Side-chain edits in a minibinder against a PemK/MazF family toxin

The surface covered by the binder ran across helices, strands and loops of the type II toxin-antitoxin PemK/MazF family toxin from Carnobacterium maltaromaticum. It was largely aromatic and aliphatic, with polar side chains and accessible backbone in between. The binder, 92 residues long, met it mainly with its third helix, assisted by the second helix and the loop joining them. All structures and effects on binding described here were computed rather than measured.

Target sequence: MYKSKQGDILFINLNPTKGYEQSGIRPVVVVSNDVYNSFSPIRIIAPITNTNREFPLNVKLPDSIKTTGTVICQHIRAVDTEQREATFKEKLPAETLEKILAIVPNLF

Starting binder sequence: SEVEDYKKRYKEIKKAYKKLKKALKKAKKTGNYDEVRKTLEKYFKVFAKNMDVNIGYPKKISNEDLAKLIDAHKDIIKYFGAAYYLEMLEEQ

A model of the two together, with the target as the first chain:
Amino acid sequence: MYKSKQGDILFINLNPTKGYEQSGIRPVVVVSNDVYNSFSPIRIIAPITNTNREFPLNVKLPDSIKTTGTVICQHIRAVDTEQREATFKEKLPAETLEKILAIVPNLF
Amino acid sequence: SEVEDYKKRYKEIKKAYKKLKKALKKAKKTGNYDEVRKTLEKYFKVFAKNMDVNIGYPKKISNEDLAKLIDAHKDIIKYFGAAYYLEMLEEQ
Repeated sequence: MYKSKQGDILFINLNPTKGYEQSGIRPVVVVSNDVYNSFSPIRIIAPITNTNREFPLNVKLPDSIKTTGTVICQHIRAVDTEQREATFKEKLPAETLEKILAIVPNLF
Repeated sequence: SEVEDYKKRYKEIKKAYKKLKKALKKAKKTGNYDEVRKTLEKYFKVFAKNMDVNIGYPKKISNEDLAKLIDAHKDIIKYFGAAYYLEMLEEQ
């Protein structure tokens, strides 16, 4: 069984049975820390979209990786990645992960 | 609105987490973790409700690992609070 860690980009099937407007597999980033992750199959994830709109606190993915798009930090969700049969795609570069993590803690 | 929904969920999870941290602080002084374990179950119910998931936690967990798990949830609360703040900014 796949055990995702912080900074992993996963493909996950969101709302496949009820998502008539948006069905299919989507890229997400695991943002939950690995201590939490070791105790739970539930991951806190942020979606990646291909929108060209810039919201200053969203994080664009670097051109150096296969996944394209922007991490939408305000749209975090809790998902059971095992139940949803999430598959690993690649790891975020450390610099990109640091940007995501810096946005969240510094706001509170 | 989405802002009010995030605000309500953030407040409920944060309140439950504060009770959990208070119980943990007391247990570290007394050595008795029974109340922490009961409070953790209540916290997970609040978490599951507000995150719309079914959640379990390890059936058997040491007091040391329990403290680690509780501390790890601090970041989870921060992420949820940040989602509320960012959504508020986007609505302006």

Each trial was built on, and compared with, the best design up to that point, called the parent.

Trial 1. A72T/Y79F was predicted to be deleterious. In the parent, Ala72 of the binder's third helix lay against target Val35 and Tyr36 and made a backbone hydrogen bond to Asn33, while binder Tyr79 packed against target Val31, Leu101 and Val104. The variant could not be placed on the target with confidence. A branched threonine may have crowded the alanine's site, or the tyrosine hydroxyl may have been missed, but the two effects could not be separated. Neither edit was kept.

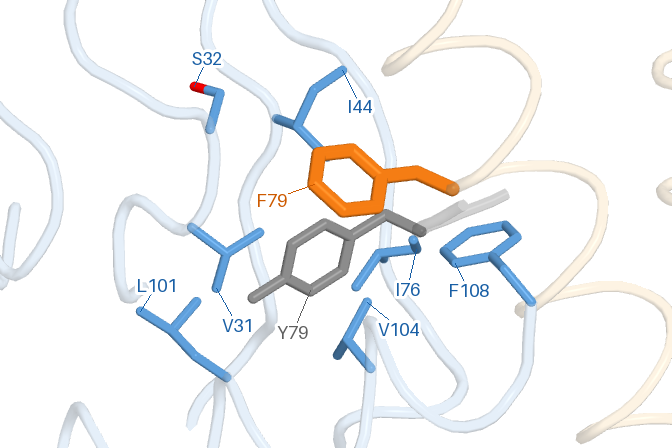
Y79F near target Val31, Leu101 and Val104, with the old side chain in gray, the new one in orange and target residues in blue. Each close-up shows one of several predicted models, with close polar atoms joined by dashes; the text counts only contacts that most of the models share.

Trial 2. E87R was expected to enhance affinity. Glu87, late in the third helix, had hydrogen-bonded to target His75. Arginine instead packed against target Tyr20, Gln74 and His75 and hydrogen-bonded to the Gln74 backbone. Its long stem and donor-rich tip probably suited this mixture of rings and exposed backbone. Binder Val53 also picked up target Ile42, and the variant became the parent.

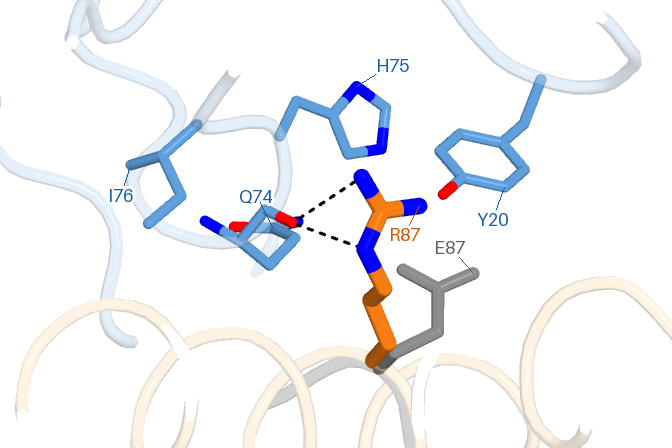
E87R beside target Tyr20, Gln74 and His75.

Trial 3. R87A gave what was expected to be a weaker binder. Alanine only grazed target Gln74, giving up the arginine's packing and hydrogen bond. Binder Glu90 formed a salt bridge with target Arg53 but stopped packing on Gln74. Position 87 apparently needed reach, and arginine stayed.

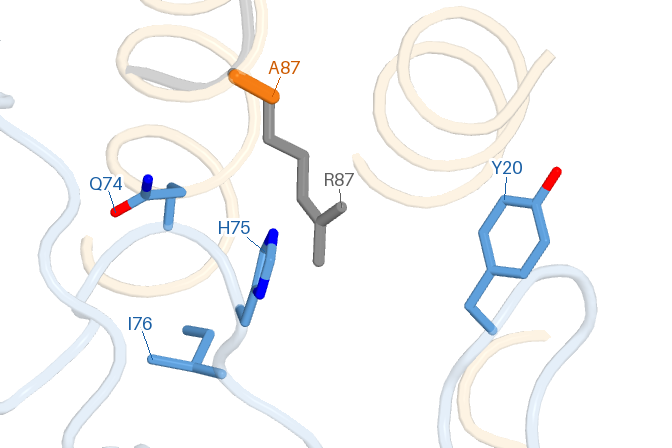
R87A with target Tyr20, Gln74 and His75.

Trial 4. K78F was predicted to be harmful. Lys78, in the third helix, had only brushed target Val104 and Pro105, whereas phenylalanine packed against Val104 and Phe108. The salt bridge from binder Glu90 to target Arg53 appeared again. These added contacts did not explain the outcome, and lysine was retained.

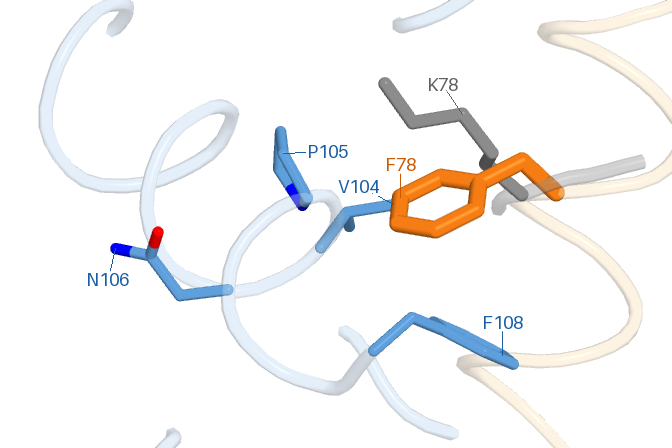
K78F near target Val104, Pro105 and Phe108.

Trial 5. E2W/L86Y was expected to reduce affinity. Glu2, in the first helix, had packed on target Tyr20 and hydrogen-bonded to its backbone, while tryptophan scarcely reached Gly19. Leu86, in the third helix, had nestled among target Phe55, Leu57, Cys73, Gln74 and Leu107, and tyrosine lost Cys73 and Leu107. A flat, polar-tipped ring may have fitted that pocket poorly, though either edit could have been responsible. Both were dropped.

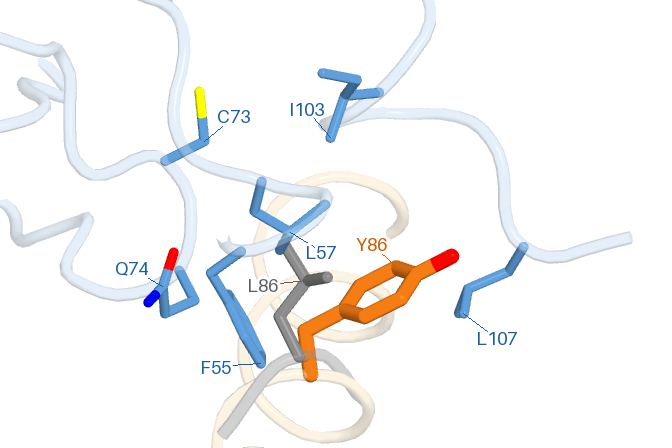
L86Y among target Phe55, Leu57, Cys73, Gln74 and Leu107.

Trial 6. F80W was inferior by the score. Phe80, midway along the third helix, packed against target Ile76, and tryptophan did the same. The larger ring thus found no new partner, but the contacts offered no clear reason for the decline. Phenylalanine remained.

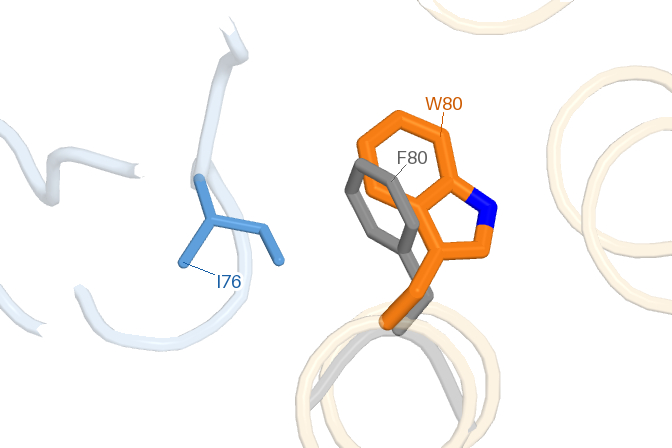
F80W against target Ile76.

Trial 7. Y79L was predicted to be beneficial. In the parent, Tyr79 hydrogen-bonded to the backbone of target Val31 and packed against Val31, Leu101 and Val104. Leucine kept Val31, gave up the rest and gained target Ile44. Elsewhere, binder Ile55 and Lys68 met target Pro41 and Phe39, respectively, while binder Ala83 left target Ile76. The smaller side chain may have let the helix settle more comfortably on this aliphatic patch, where the hydroxyl was evidently dispensable. Leu79 was carried forward.

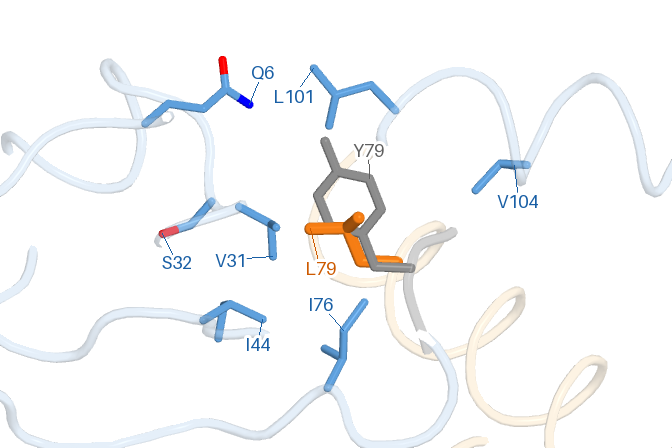
Y79L near target Val31, Ile44, Leu101 and Val104.

Trial 8. L69F was predicted to be strongly deleterious. Leu69, early in the third helix, rested on target Phe39, and phenylalanine touched both Phe39 and Tyr36. In the connecting loop, however, binder Val53 lost target Ile42 and binder Ile55 lost target Pro41. The ring may have acted as a wedge, gaining a local contact while displacing the loop. The parent kept its leucine.

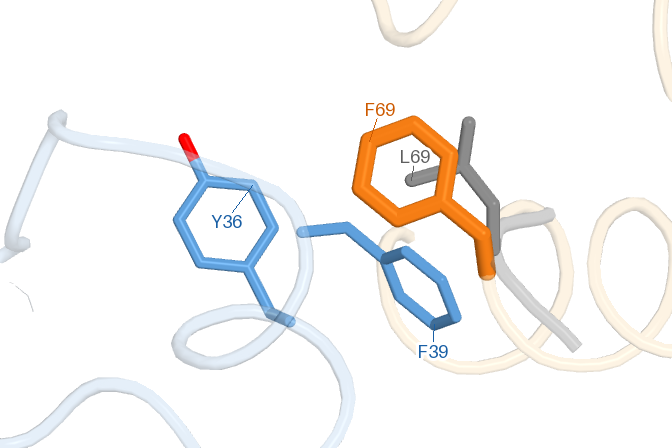
L69F beside target Tyr36 and Phe39.

Trial 9. With L86N, the design was expected to be a weaker binder. Leucine in this parent contacted target Phe55, Leu57, Cys73, Gln74 and Ile103, of which asparagine retained only Leu57 and Gln74. A shorter-reaching, polar amide probably left the hydrophobic pocket underfilled. Together with the tyrosine variant, this suggested that both shape and nonpolar character mattered, and Leu86 stayed.

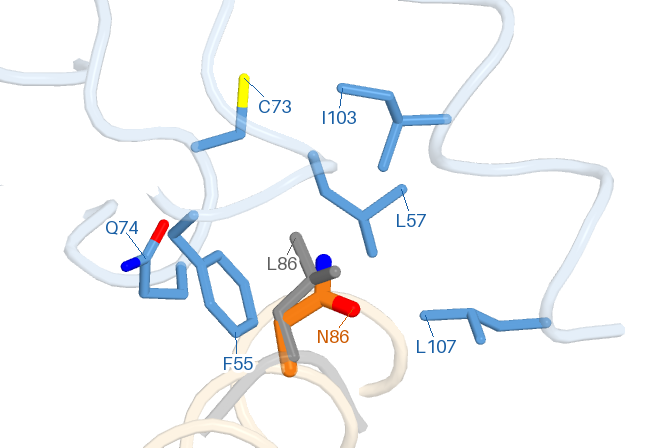
L86N among target Phe55, Leu57, Cys73, Gln74 and Ile103.

Trial 10. I77V was predicted to be neutral. Although position 77 lay in the third helix, neither residue made a lasting contact with the target, so trimming a methyl group plausibly mattered little. Binder Tyr10 gained target Phe108, and binder Ile55 lost target Pro41. The parent was unchanged.

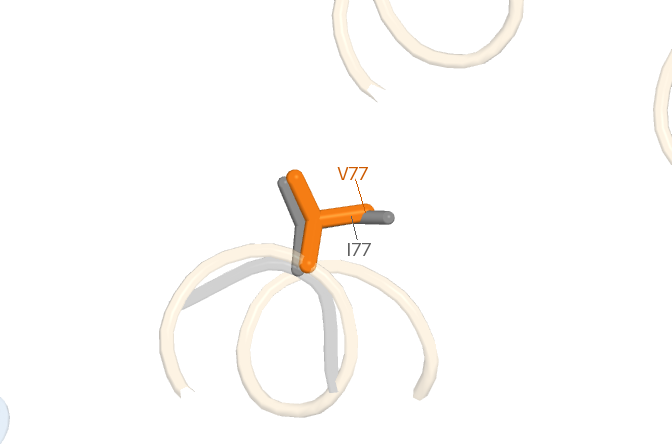
I77V, with no target residue close enough to be drawn.

Trial 11. E4K/I61L was predicted to be harmless. Position 4, in the first helix, had no consistent target partner with either charge. At position 61, in the connecting loop, leucine packed against target Phe39 as isoleucine had, suggesting that this contact tolerated a change in branching. With no advantage, the pair was not adopted.

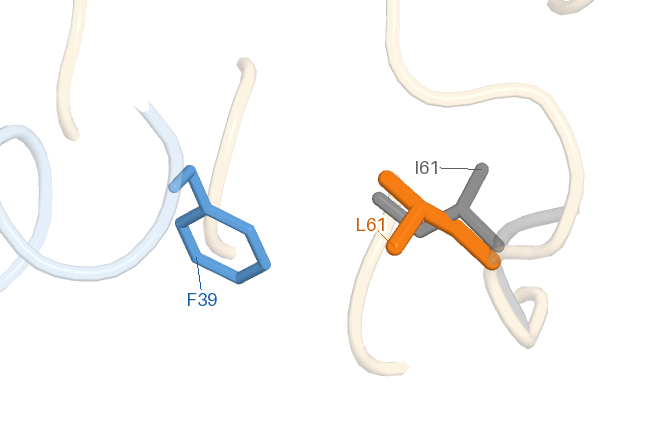
I61L against target Phe39.

Trial 12. K68Y/A72H was expected to reduce affinity sharply. Lys68 had lain against target Phe39, and Ala72, a helical turn further on, had fitted against target Asn33, Val35 and Tyr36. With rings at both positions, no reliable binding arrangement emerged. This echoed the earlier variant that enlarged Ala72 and pointed to limited room there, although neither trial changed that residue alone. Both edits were discarded.

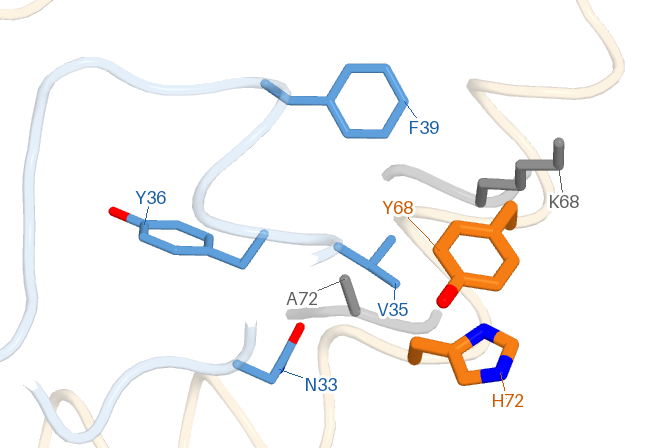
K68Y/A72H near target Asn33, Val35, Tyr36 and Phe39, with the variant laid onto the parent's pose.

Trial 13. Y6R was expected to leave affinity about the same. Tyr6, in the first helix, had made only glancing contact with target Ile76. Arginine formed a salt bridge with target Glu21, while binder Arg87 lost its hydrogen bond to the target Gln74 backbone. The changes may have cancelled, or each may have been worth little. Tyrosine was kept.

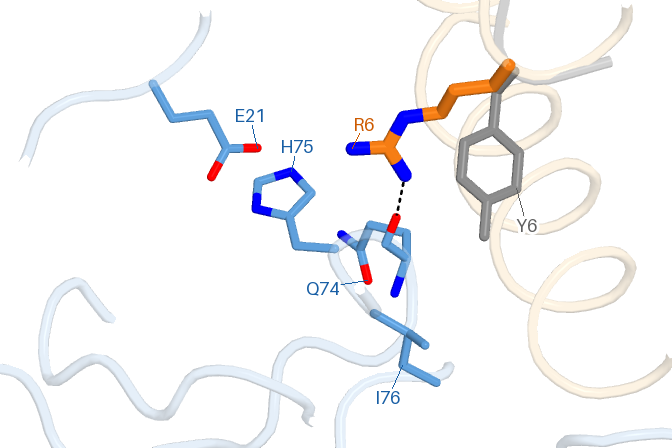
Y6R near target Glu21, Gln74 and Ile76.

Trial 14. M51Q/K59M was superior by the score. Met51, in the second helix, had packed against target Ala78; glutamine preserved that packing and added a hydrogen bond to the Ala78 backbone. Binder Phe47, Val53 and Leu79 also gained contacts with target Ala78, Val79 and Ile76, respectively. Loop position 59 had no stable target contact as lysine or methionine. An amide pairing with an exposed strand was a plausible explanation, but neither edit was tested alone, and both entered the parent.

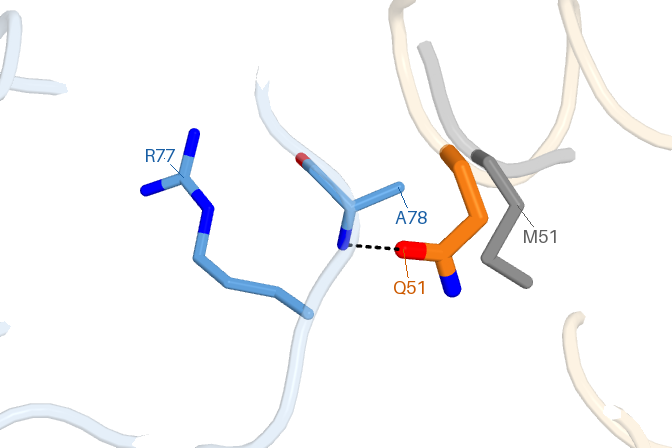
M51Q beside target Arg77 and Ala78.

Trial 15. N54G was predicted to be neutral. In the connecting loop, asparagine and glycine alike only skimmed target Ile42, so the side chain probably contributed little. Neighbouring Ile55 also lost its packing on Ile42 without evident cost. The edit was not taken up.

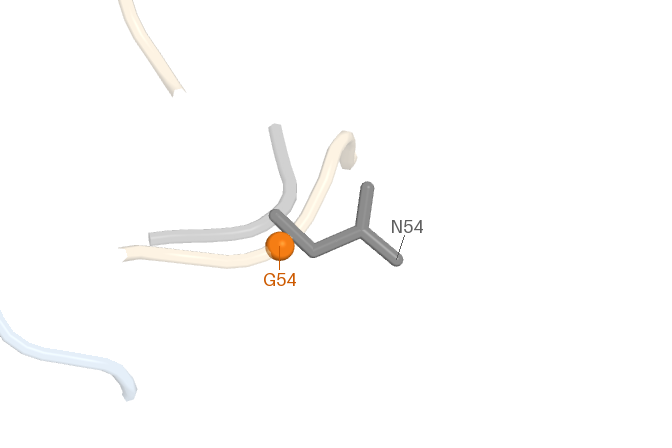
N54G, with no target residue near enough to be shown.

Trial 16. Y6E was predicted to be harmless. In this parent, Tyr6 hydrogen-bonded to the backbone of target Ile76, whereas glutamate found no regular partner, and binder Ala83 lost target Gln74. Since tyrosine, arginine and glutamate had all fared similarly, position 6 appeared peripheral. The parent stood.

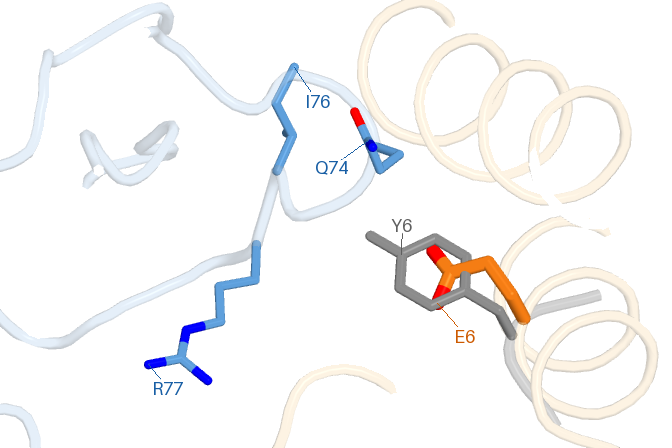
Y6E near target Gln74, Ile76 and Arg77.

Trial 17. I55S/H73F was expected to be a much weaker binder. In the loop, serine gave up the packing of Ile55 on target Ile42, while in the third helix phenylalanine contacted target Tyr36 as His73 had. Binder Gln51 and Val53 both lost target Ala78, and binder Phe44 now met target Tyr36 and Ser40, suggesting that the binder had shifted. Losing the Ile55 contact had been tolerated with N54G, so that alone seemed an incomplete explanation. A polar residue in the loop, the new ring or both may have disturbed the fit, and neither was kept.

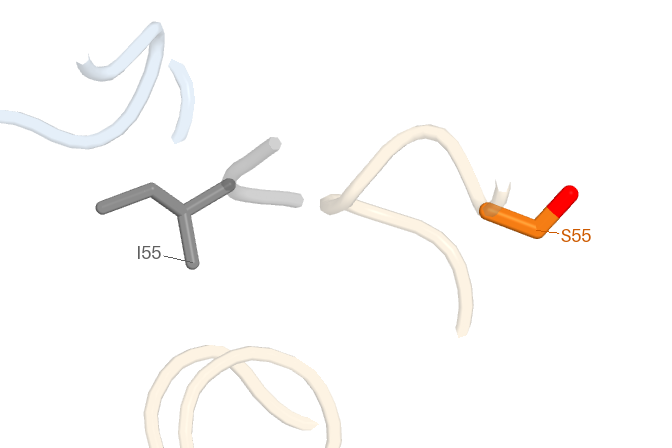
I55S, with the old binder laid onto the new pose and no target residue close enough to be drawn.

Trial 18. For E90A, the predicted effect was neutral. Glu90, near the end of the third helix, had packed against target Phe55 and Gln74 and hydrogen-bonded to Gln74. Alanine kept only Phe55, with which binder Leu86 and Leu89 lost contact. These interactions at the rim apparently counted for little, and the parent was retained.

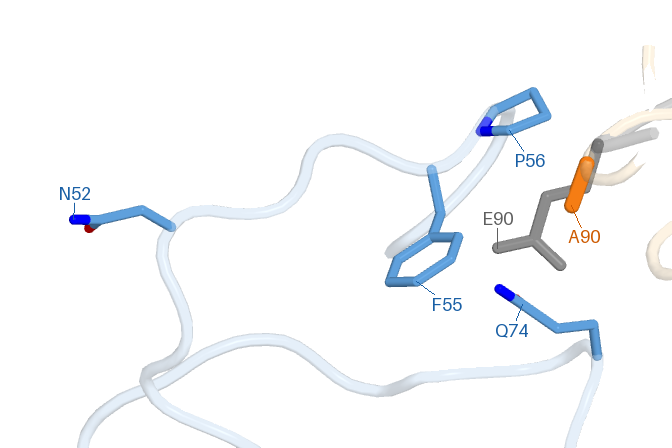
E90A near target Phe55 and Gln74.

The best design overall came from trial 14 and carried M51Q/K59M/Y79L/E87R. It was predicted to be a far stronger binder than the starting design, and its interface was modelled with confidence.

Final binder sequence: SEVEDYKKRYKEIKKAYKKLKKALKKAKKTGNYDEVRKTLEKYFKVFAKNQDVNIGYPMKISNEDLAKLIDAHKDIIKLFGAAYYLRMLEEQ

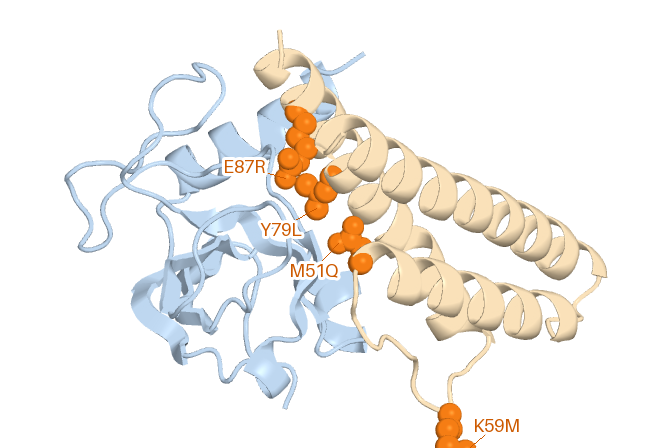
The final complex, with the target in pale blue, the binder in pale orange and side chains that differ from the start as orange spheres.

For this target, the predictions favored a helix presenting moderately sized hydrophobic side chains. Binder Leu69 suited target Phe39, Leu79 suited the patch of target Val31, Ile44 and Ile76, and Leu86 filled the pocket of target Phe55, Leu57, Cys73, Gln74 and Ile103. Binder Ile76 and Phe80 added packing on target Ile44, and binder Val53 and Ile55 covered target Ile42. A small residue at binder position 72 appeared safest against target Val35 and Tyr36, though that evidence came only from paired edits.

The favored polar residues combined packing with a hydrogen bond to target backbone: Arg87 at Gln74 and, less certainly, Gln51 at Ala78. Binder positions 4, 6, 54, 61, 77 and 90 tolerated the changes tried. The predictions argued against introducing larger rings at 69, 78 or 80, making 86 polar or shortening 87, and advised caution over changing 55 and 73 together. An extra contact was not in itself a sign of higher predicted affinity; how well a side chain fitted its site seemed to matter more.